The target was an anti-sigma factor antagonist from Solirubrobacterales, and the site was a largely helical surface, engaged by an antibody Fv.

Target sequence: MSLPPHEPPPFSLEQRRAQDGSRVVTVRGEIDLATAPEVQQALGARQDGETALVLDLLGTSFLDSSGIRVLVEAHRHGAAQGVPFRVAGSRPVRELLETTGVAAHLELVDAPPA

Starting Fv: VH: QVQLQESGAEVMKPGASVKISCKATGYTYSLDGMEWMKQRPGGGLEYIGEIYPKLGIIYYNEKFKGKATFTADTSSNTAYMQLSSLTSEDSAVYYCARKTDDGIYWGQGTTLTVSS VL: DIELTQSPATLSVTPGDSVSLSCRASQSVNDHLHWYQQKSHEPPRLLIKYATTRVSGIPSRFSGSGSGTDFTLSINSVETEDFGMYFCGQDLGARKTFGGGTKLEIK

The two are predicted to dock like this:
């Protein structure tokens, strides 16, 4: 029996350097208590010469309070290091961030840089 | 500037419960978190967990699940930590700390002594 | 949990000396390593955040270095108000942990 389509995709995390020098961290699946530490570790692994950090959540199906903690910490980390932190979120993710009041403190973008 | 005022020292019997308060005065931001730490004699620091009152987020260190319970009253800018089923191992100084964009700011500490 | 090991346990110095305090993590914490000072009967005070960033109001004689697993707090020309305990703490994972501390005392 195949998994129902409403099951979240498996958690995965990938990184790349974009042409504009940004480091892009792409997350698919869910960010929750079990996966948030891996996301936080990837975001915190700053690379020399990166001009910005972009968290790509376009493929993230779910974000709970653990995920929101990760975003708040990444925002503070970027501010402390002088490296812009941006989030690309689908409409549901952006609406969650707006409802919780977090969006007012983040730089939201439509898509990660190429 | 944010200032934190914790409730006063407590002397408790084993098996009792205690509730420590931490009032933030001055300006507070909705994203600020309140962390709780334990410092036993000899200086070691342990993280108990944190609460983001305006976001409704609570996280407990697994070691303290069932021991500590966090609540908050956002109208009074006060966070609370209740410690249940006290034992002598709970004797320590307990700190609240406000996590802000500028850093972390600690309350003055609440000394808890559990003795028979 | 990520363990933080601080060394030495005690540093005995004369005011004016320069010192280095070590903190080693059991696994990489990237730059999520913070330094705290705790004087007798006071709460800890944050000195350095994210390994190298001095908090506003902290004297320039304090500096931090390192990343990954090995970190150093340096104090150039120790002053009498600097004596006390120094802790490192990490918050990369879900569970914040602290080192056991280094006591800086007058020789």
């Amino acid at each position: 029996m195949s998994l129902p389509p409403h099951e979240p995709p498996p958690f995965s995390l990938e990184q790349r350097r974009a042409q504009d020098g940004s480091r892009v961290v792409t997350v698919r699946g869910e960010i929750d208590l079990a996966t948030a530490p891996e996301v936080q570790q990837a975001l915190g692994a700053r690379q020399d010469g990166e001009t910005a950090l972009v968290l790509d959540l376009l493929g993230t199906s779910f974000l709970d309070s653990s995920g929101i903690r990760v975003l708040v910490e990444a925002h503070r980390h970027g501010a402390a290091q002088g490296v812009p932190f941006r989030v690309a979120g689908s409409r549901p993710v952006r609406e969650l961030l707006e409802t919780t009041g977090v969006a007012a403190h983040l730089e939201l973008v439509d898509a990660p840089p190429a | 500037q944010v200032q934190l005022q914790e409730s006063g020292a407590e002397v408790m019997k084993p098996g009792a419960s205690v509730k420590i308060s931490c009032k933030a005065t001055g300006y507070t931001y909705s994203l600020d978190g309140m962390e709780w730490m334990k410092q036993r004699p000899g200086g070691g620091l342990e993280y108990i967990g944190e609460i983001y009152p305006k976001l409704g987020i609570i996280y407990y260190n697994e070691k303290f699940k069932g021991k500590a319970t966090f609540t908050a009253d956002t109208s009074s800018n006060t966070a609370y930590m209740q410690l249940s089923s006290l034992t002598s191992e709970d004797s320590a100084v307990y700190y609240c700390a406000r996590k802000t964009d500028d850093g972390i700011y600690w309350g003055q500490g609440t000394t808890l002594t559990v003795s028979s | 949990d990520i363990e933080l090991t601080q060394s030495p346990a005690t540093l005995s110095v004369t005011p004016g000396d320069s010192v280095s305090l070590s903190c080693r993590a059991s696994q990489s914490v990237n730059d999520h390593l913070h330094w705290y000072q705790q004087k007798s009967h006071e709460p800890p005070r944050l000195l350095i955040k994210y390994a190298t960033t001095r908090v506003s109001g902290i004297p320039s004689r304090f500096s931090g270095s390192g990343s990954g697993t090995d970190f150093t707090l340096s104090i150039n020309s120790v002053e009498t108000e600097d004596f006390g305990m120094y802790f490192c703490g990490q918050d990369l994972g879900a569970r914040k942990t602290f080192g056991g501390g280094t006591k800086l005392e007058i020789k």

The site included P37, Q40, Q41 and G44 on one helix, the stretch from S65 to Q81 on another, and V102 and H105 nearby. Antibody residues are always marked heavy or light, and unmarked residues belong to the target. Numbering is sequential along each chain and follows no antibody scheme. All structures and binding outcomes described here were computed, not measured. Each step was built on and compared with the best design so far, called the reference.

Step 1 was heavy K99R + light G93L. The lysine, in CDR-H3, made a backbone hydrogen bond with R76, and the glycine, in CDR-L3, only grazed Q40. The pair was favored by the calculation and became the reference. The arginine kept the hydrogen bond and lay against R76 despite their like charges, while the leucine brushed P37 and Q40. Flat guanidinium groups can stack, which may have helped, but neither edit was tested alone.

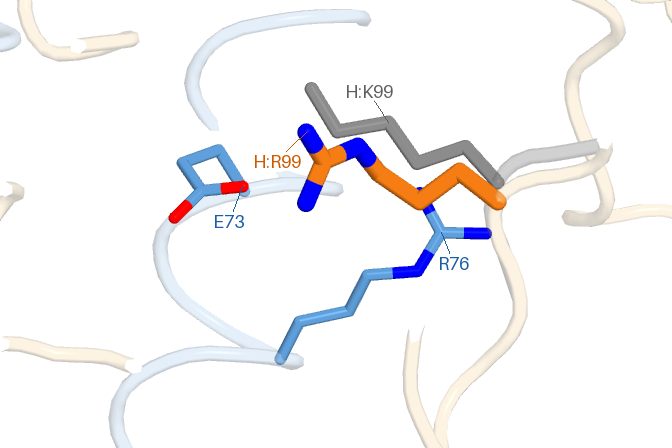
Heavy K99R beside E73 and R76, with the old side chain gray, the new one orange and target residues blue. Each close-up shows one of several predicted models, with close polar atoms joined by dashes; the text counts only contacts that most of the models share.

Step 2 introduced light N30H + light R95L. The asparagine, in CDR-L1, hydrogen-bonded to the Q41 backbone and rested on G44 and A45; the arginine, in CDR-L3, had no persistent target contact. Computed binding went up, and both edits were carried forward. The histidine preserved those contacts and added a hydrogen bond to the Q41 side chain, and light L93 settled against Q40. Light L95 stayed clear of the target, so the histidine seemed the likelier contributor, although removing a positive charge could also have mattered.

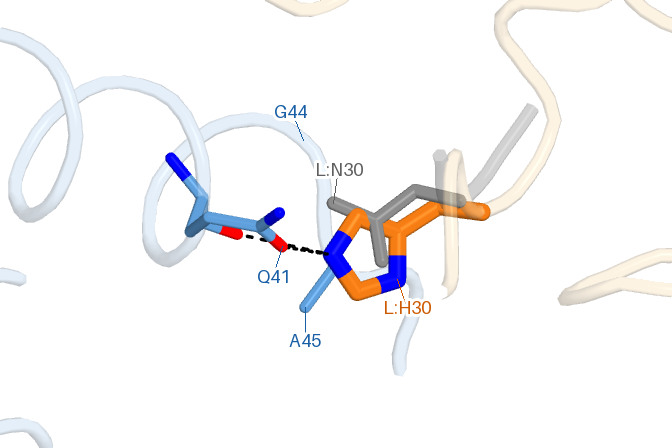
Light N30H with Q41, G44 and A45.

Step 3 combined heavy T100W + light Y50G. The threonine, in CDR-H3, scarcely reached R76, whereas the tyrosine, in CDR-L2, covered H77, A80 and Q81. The variant ranked lower and was dropped. Tryptophan engaged R76 no more than threonine had, and glycine lost contact with the helix. Removal of the aromatic ring probably outweighed the hydrogen bonds gained elsewhere.

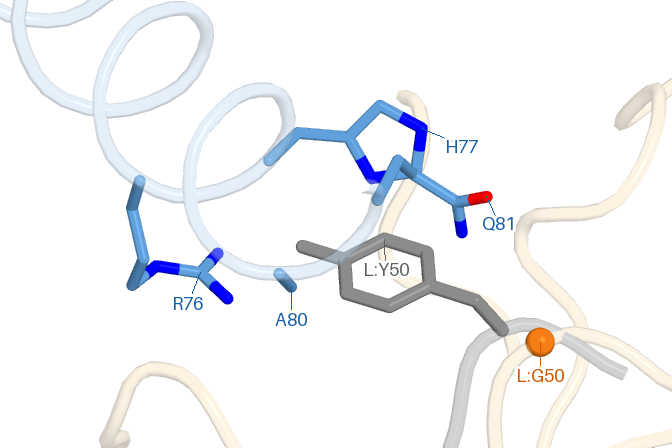
Light Y50G with R76, H77, A80 and Q81.

In step 4, heavy Y29D + light L93A replaced a CDR-H1 tyrosine that packed against and hydrogen-bonded to H105, and a leucine that by then lay on P37 and Q40. The calculation disfavored the change. Aspartate retained the hydrogen bond without the packing, and alanine fell short of the target. Both edits gave up nonpolar contact, a plausible cost in either place.

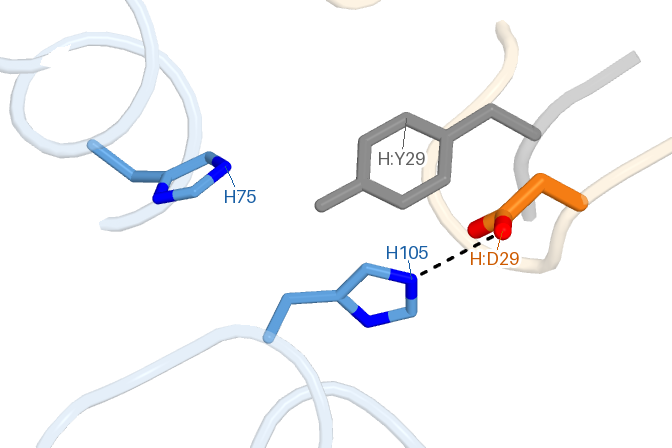
Heavy Y29D near H75 and H105.

Step 5, heavy G33L + heavy T100V, altered residues in CDR-H1 and CDR-H3 that both sat at the fringe of R76. Computed binding went down. Neither hydrophobic side chain made more than glancing contact, and heavy R99 lost its backbone hydrogen bond with R76. The edits may have disturbed the loops while offering the charged target residue nothing in return.

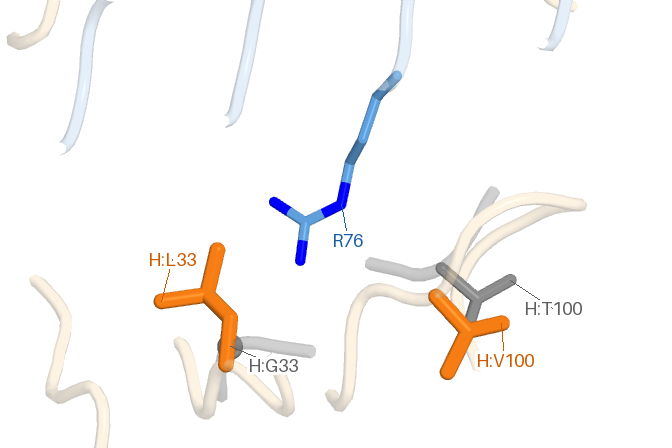
Heavy G33L + heavy T100V with R76.

Step 6 tested light H30S + light L93K, at the histidine spanning Q41, G44 and A45 and the leucine on P37 and Q40. This design ranked below the reference. Serine hydrogen-bonded to the G44 backbone but reproduced neither the bonds to Q41 nor the packing, and lysine merely skimmed Q40 and Q41. Heavy Y59 also left R69. A small polar group and a flexible charged one apparently covered this surface less well.

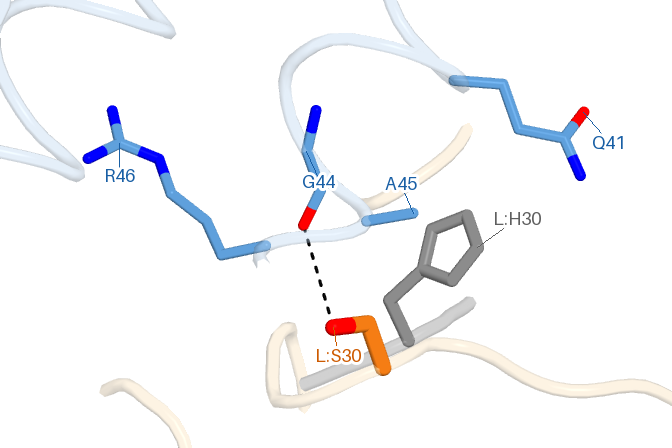
Light H30S with Q41, G44, A45 and R46.

Step 7 was the single edit light A94N, in CDR-L3, where alanine lightly touched Q40 and R69. It was strongly disfavored by the calculation. The asparagine packed against R69 and hydrogen-bonded to it, and heavy R99 gained a salt bridge with E73. However, light H30 lost its hydrogen bonds to Q41, and light L93 its packing on Q40. The larger residue seemed to win local contacts by displacing more valuable ones nearby.

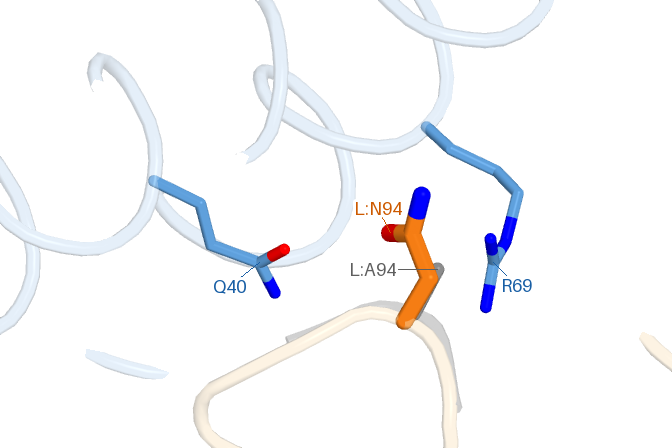
Light A94N with Q40 and R69.

Step 8, heavy D101H, replaced a CDR-H3 aspartate that formed a salt bridge with R76 and a hydrogen bond with H75. Computed binding was essentially unchanged, so the reference stood. The histidine leaned on A79 instead, and heavy R99 lost its backbone hydrogen bond with R76. Either the new packing compensated, or the polar contacts were worth little, as is common when water competes for them.

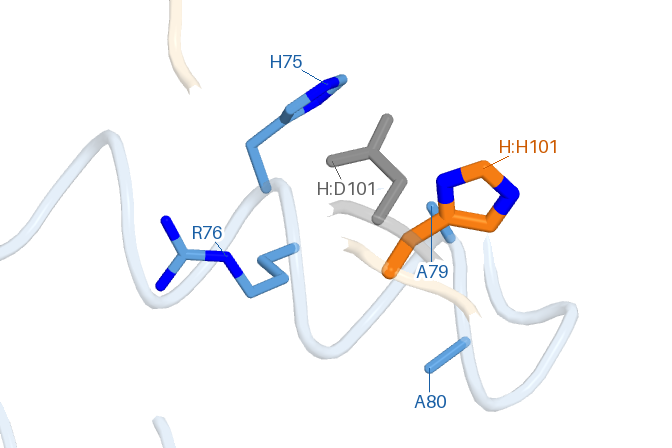
Heavy D101H with H75, R76, A79 and A80.

Step 9 made heavy D32T + heavy Y52R. The aspartate, in CDR-H1, was salt-bridged to R76; the tyrosine, in CDR-H2, lay over R69 and V72 and hydrogen-bonded to E73 and R76. The variant ranked far lower. It could not be placed reliably on the target, so no new contacts could be assigned. Removing an acid and adding a base near R69 and R76 may have caused repulsion, on top of the loss of the ring.

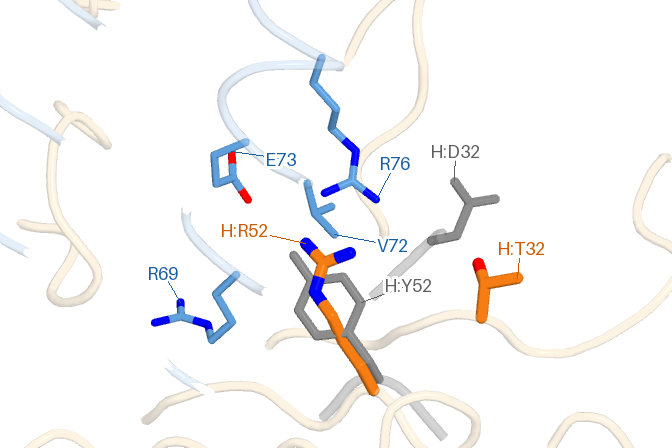
Heavy D32T + heavy Y52R, with the variant superimposed on the earlier design's pose beside R69, V72, E73 and R76.

In step 10, heavy D101E lengthened the acid that contacted H75 and R76. The calculation showed no clear preference, and the edit was not kept. Glutamate held the H75 hydrogen bond and reached A79, but made no salt bridge with R76. As in step 8, that bridge appeared dispensable.

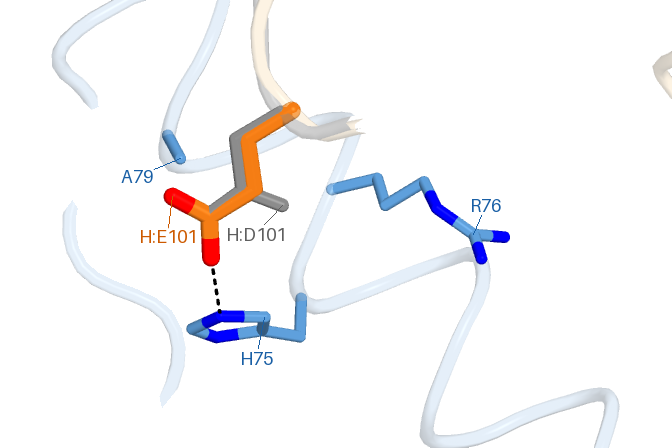
Heavy D101E with H75, R76 and A79.

Step 11 was light D31N, in CDR-L1. The aspartate formed a salt bridge with R46, hydrogen-bonded to H77 and Q81, and packed against H77. Computed binding went up sharply, and this design became the reference. Asparagine kept only the bond to Q81. Elsewhere, heavy Y47 gained a hydrogen bond to R69, light Q27 gained one to Q41, and heavy D101 met A79, while heavy I57 left R69 and heavy L31 and heavy R99 lost their backbone bonds with R76. These exchanges did not readily explain so large a gain. A neutral amide may have been cheaper to shield from water than a carboxylate, or may have let the interface settle differently.

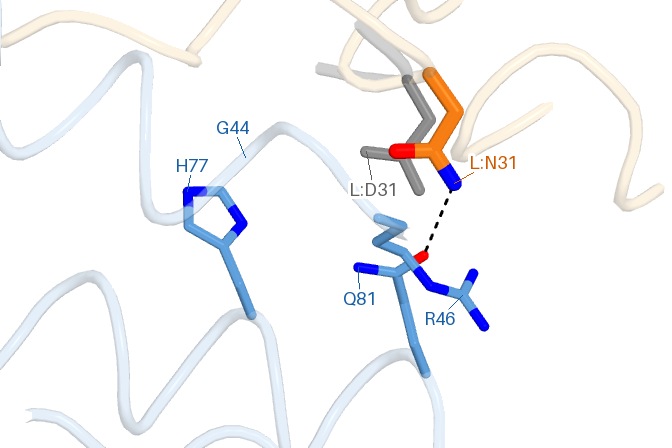
Light D31N with G44, R46, H77 and Q81.

Step 12, light H32T, changed the adjacent histidine, which rested against G44 and H77. The variant ranked about level with the reference and was set aside. Threonine retained only a faint contact with H77, suggesting that this ring's packing contributed little.

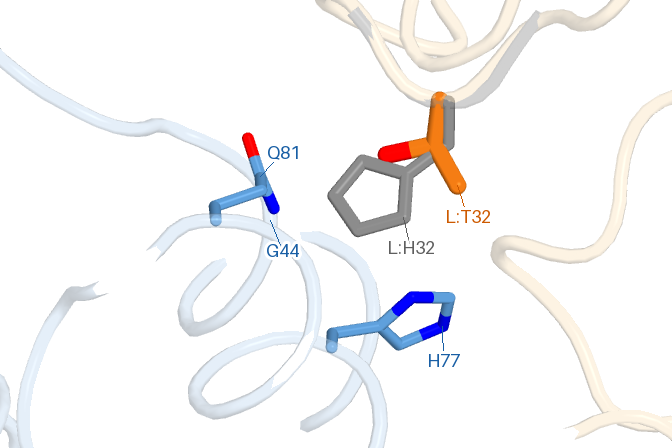
Light H32T with G44, H77 and Q81.

Step 13 paired heavy Y52E + light Y50F. The heavy-chain tyrosine lay on R69 and V72, and the light-chain tyrosine covered H77, A80 and Q81, now with a hydrogen bond to H77. The pair was disfavored by the calculation. Glutamate found no lasting partner, even with R69 nearby, and phenylalanine kept the packing without the hydrogen bond. Among other shifts, light D91 lost a salt bridge with R76. Together with step 9, this suggested that heavy position 52 needed a ring more than a charge, although the missing light-chain hydroxyl could have shared the cost.

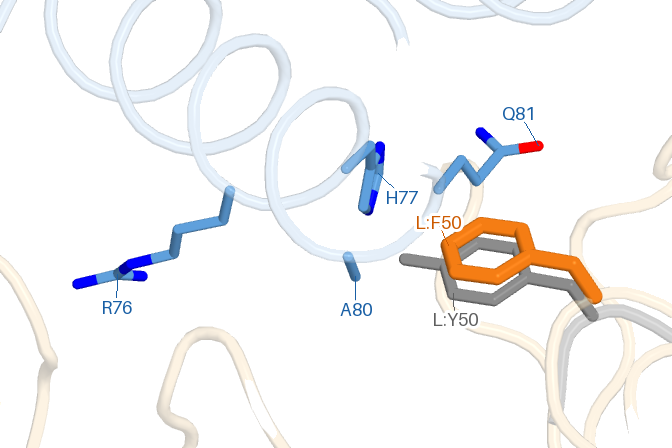
Light Y50F with R76, H77, A80 and Q81.

Step 14 was heavy D101Y + light H30E. In this reference the aspartate sat against A79 and A80, and the histidine still engaged Q41, G44 and A45. Computed binding went down steeply. The antibody shifted to a different pose, with the tyrosine on E98 and the glutamate out of contact, and the salt bridge from light K96 to E73 and the hydrogen bond from heavy S30 to H105 disappeared. Given the earlier tolerance at heavy position 101, replacing the histidine with an acid was the more probable cause.

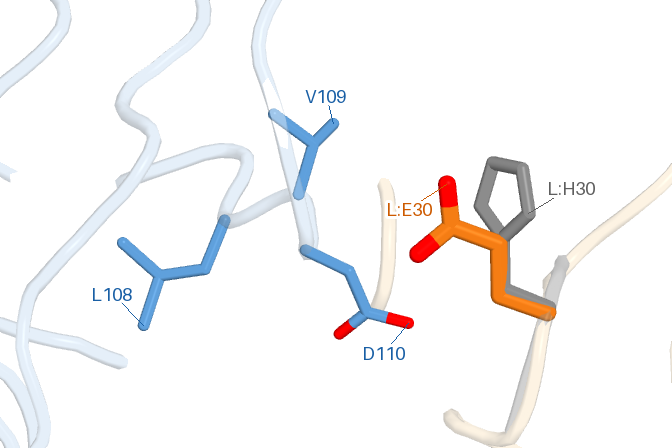
Light H30E, with the old binder superimposed on the new pose and L108, V109 and D110 drawn.

Step 15 applied heavy L31S + heavy D101Y to the CDR-H1 leucine touching V102 and H105 and the aspartate on A79 and A80. The ranking hardly moved, and the reference was retained. Serine contacted H105 alone, and tyrosine took over the aspartate's packing. Unless the effects cancelled, both edits were tolerated, which further implicated light H30E in step 14.

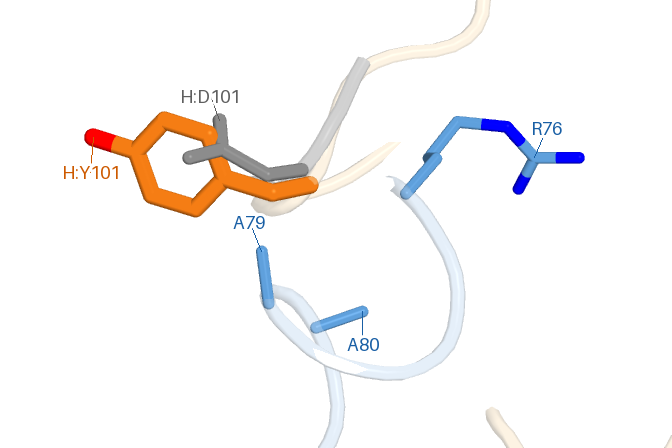
Heavy D101Y with R76, A79 and A80.

In step 16, heavy Y29F + light L92F changed the tyrosine lying against H105 and a CDR-L3 leucine lying against Q41. The result ranked lower. Heavy F29 lost hold of the target, whereas light F92 added contact with G44 and a backbone hydrogen bond with Q40. Heavy Y52 gained hydrogen bonds, but those from heavy S30 to H105 and from light Q27 and light S28 to Q41 were lost. Disruption of these polar contacts possibly outweighed the extra packing.

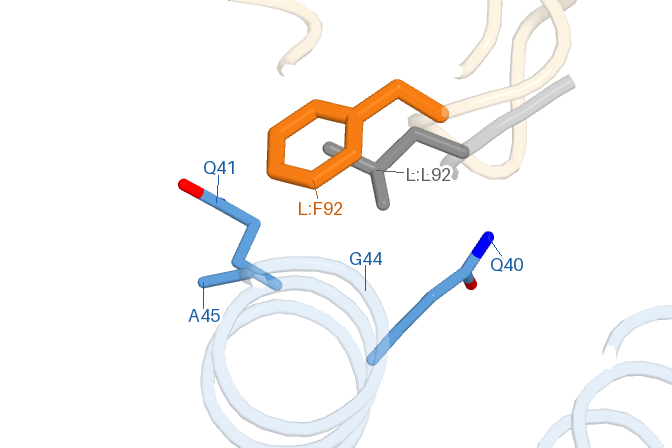
Light L92F with Q40, Q41, G44 and A45.

Step 17 joined heavy D101E + light N31K, at the aspartate beside A79 and A80 and the asparagine bonded to Q81. Computed binding held steady, and neither edit was adopted. Glutamate packed as aspartate had, while lysine made no sustained contact. The bond to Q81 thus looked expendable, and the gain in step 11 more likely came from removing the aspartate than from anything specific to asparagine.

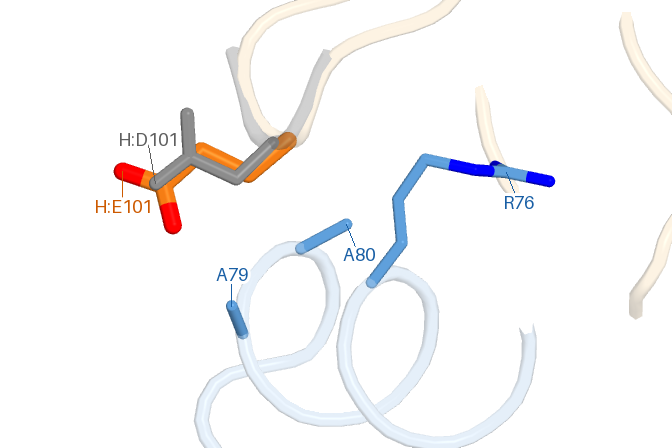
Heavy D101E with R76, A79 and A80.

Step 18, light L93F, enlarged the leucine resting on P37. The calculation disfavored it by a wide margin. The ring lay against Q41 instead of P37, and light Q27 lost its hydrogen bond to Q41. Phenylalanine was probably too bulky for the leucine's place and intruded on the neighboring polar contacts.

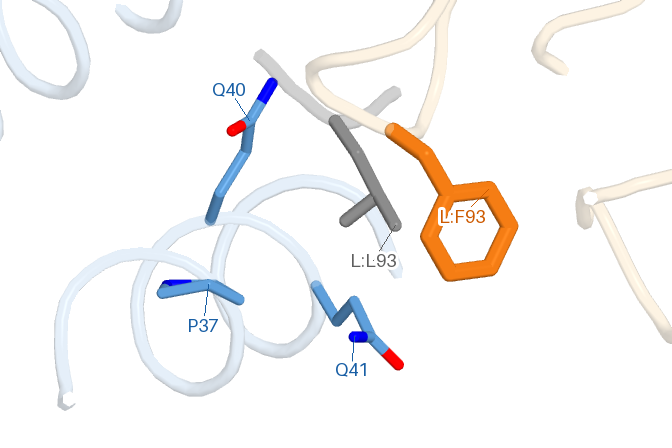
Light L93F with P37, Q40 and Q41.

The best design was that of step 11, carrying heavy K99R + light N30H + light D31N + light G93L + light R95L. It ranked far higher than the starting Fv, and its interface was predicted with confidence.

Final Fv: VH: QVQLQESGAEVMKPGASVKISCKATGYTYSLDGMEWMKQRPGGGLEYIGEIYPKLGIIYYNEKFKGKATFTADTSSNTAYMQLSSLTSEDSAVYYCARRTDDGIYWGQGTTLTVSS VL: DIELTQSPATLSVTPGDSVSLSCRASQSVHNHLHWYQQKSHEPPRLLIKYATTRVSGIPSRFSGSGSGTDFTLSINSVETEDFGMYFCGQDLLALKTFGGGTKLEIK

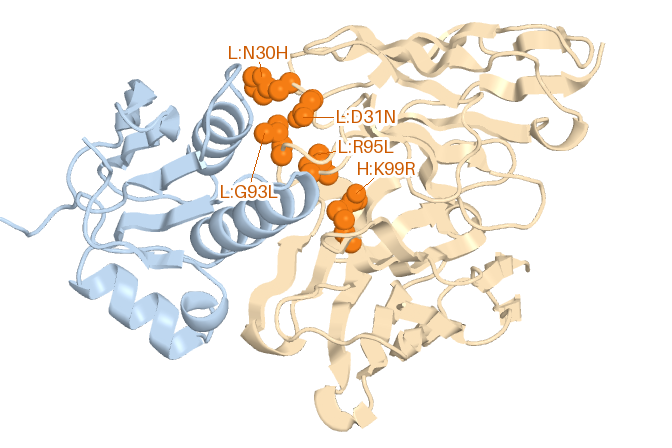
The whole final complex, with the target pale blue, the binder pale orange and side chains that differ from the start as orange spheres.

Overall, the predictions favored a closely fitted light chain along P37 to A45: histidine at light 30 to hydrogen-bond to Q41 and cover G44 and A45, a medium aliphatic residue such as leucine at light 93 against P37, and a small residue at light 94. On the helix from S65 to Q81, they favored keeping tyrosines at light 50, over H77, A80 and Q81, and at heavy 52, over R69 and V72. The evidence for the histidine and both tyrosines came from paired edits. In the final model, the charges on that helix were met by salt bridges from heavy E50 to R69, light K96 to E73 and light D91 to R76, with heavy R99 also lying against R76, while heavy Y29 and heavy S30 held H105.

The clearest gain in predicted binding came from replacing aspartate with asparagine at light 31, where lysine also appeared acceptable. Heavy 101 accepted varied side chains, and light 32 and heavy 31 each tolerated a smaller one. The calculation disfavored designs that traded contacting rings for tiny or charged residues, placed hydrophobic groups at heavy 33 and heavy 100, or added further bulk at light 92 to 94, where each enlargement of the reference came with lost hydrogen bonds to Q41.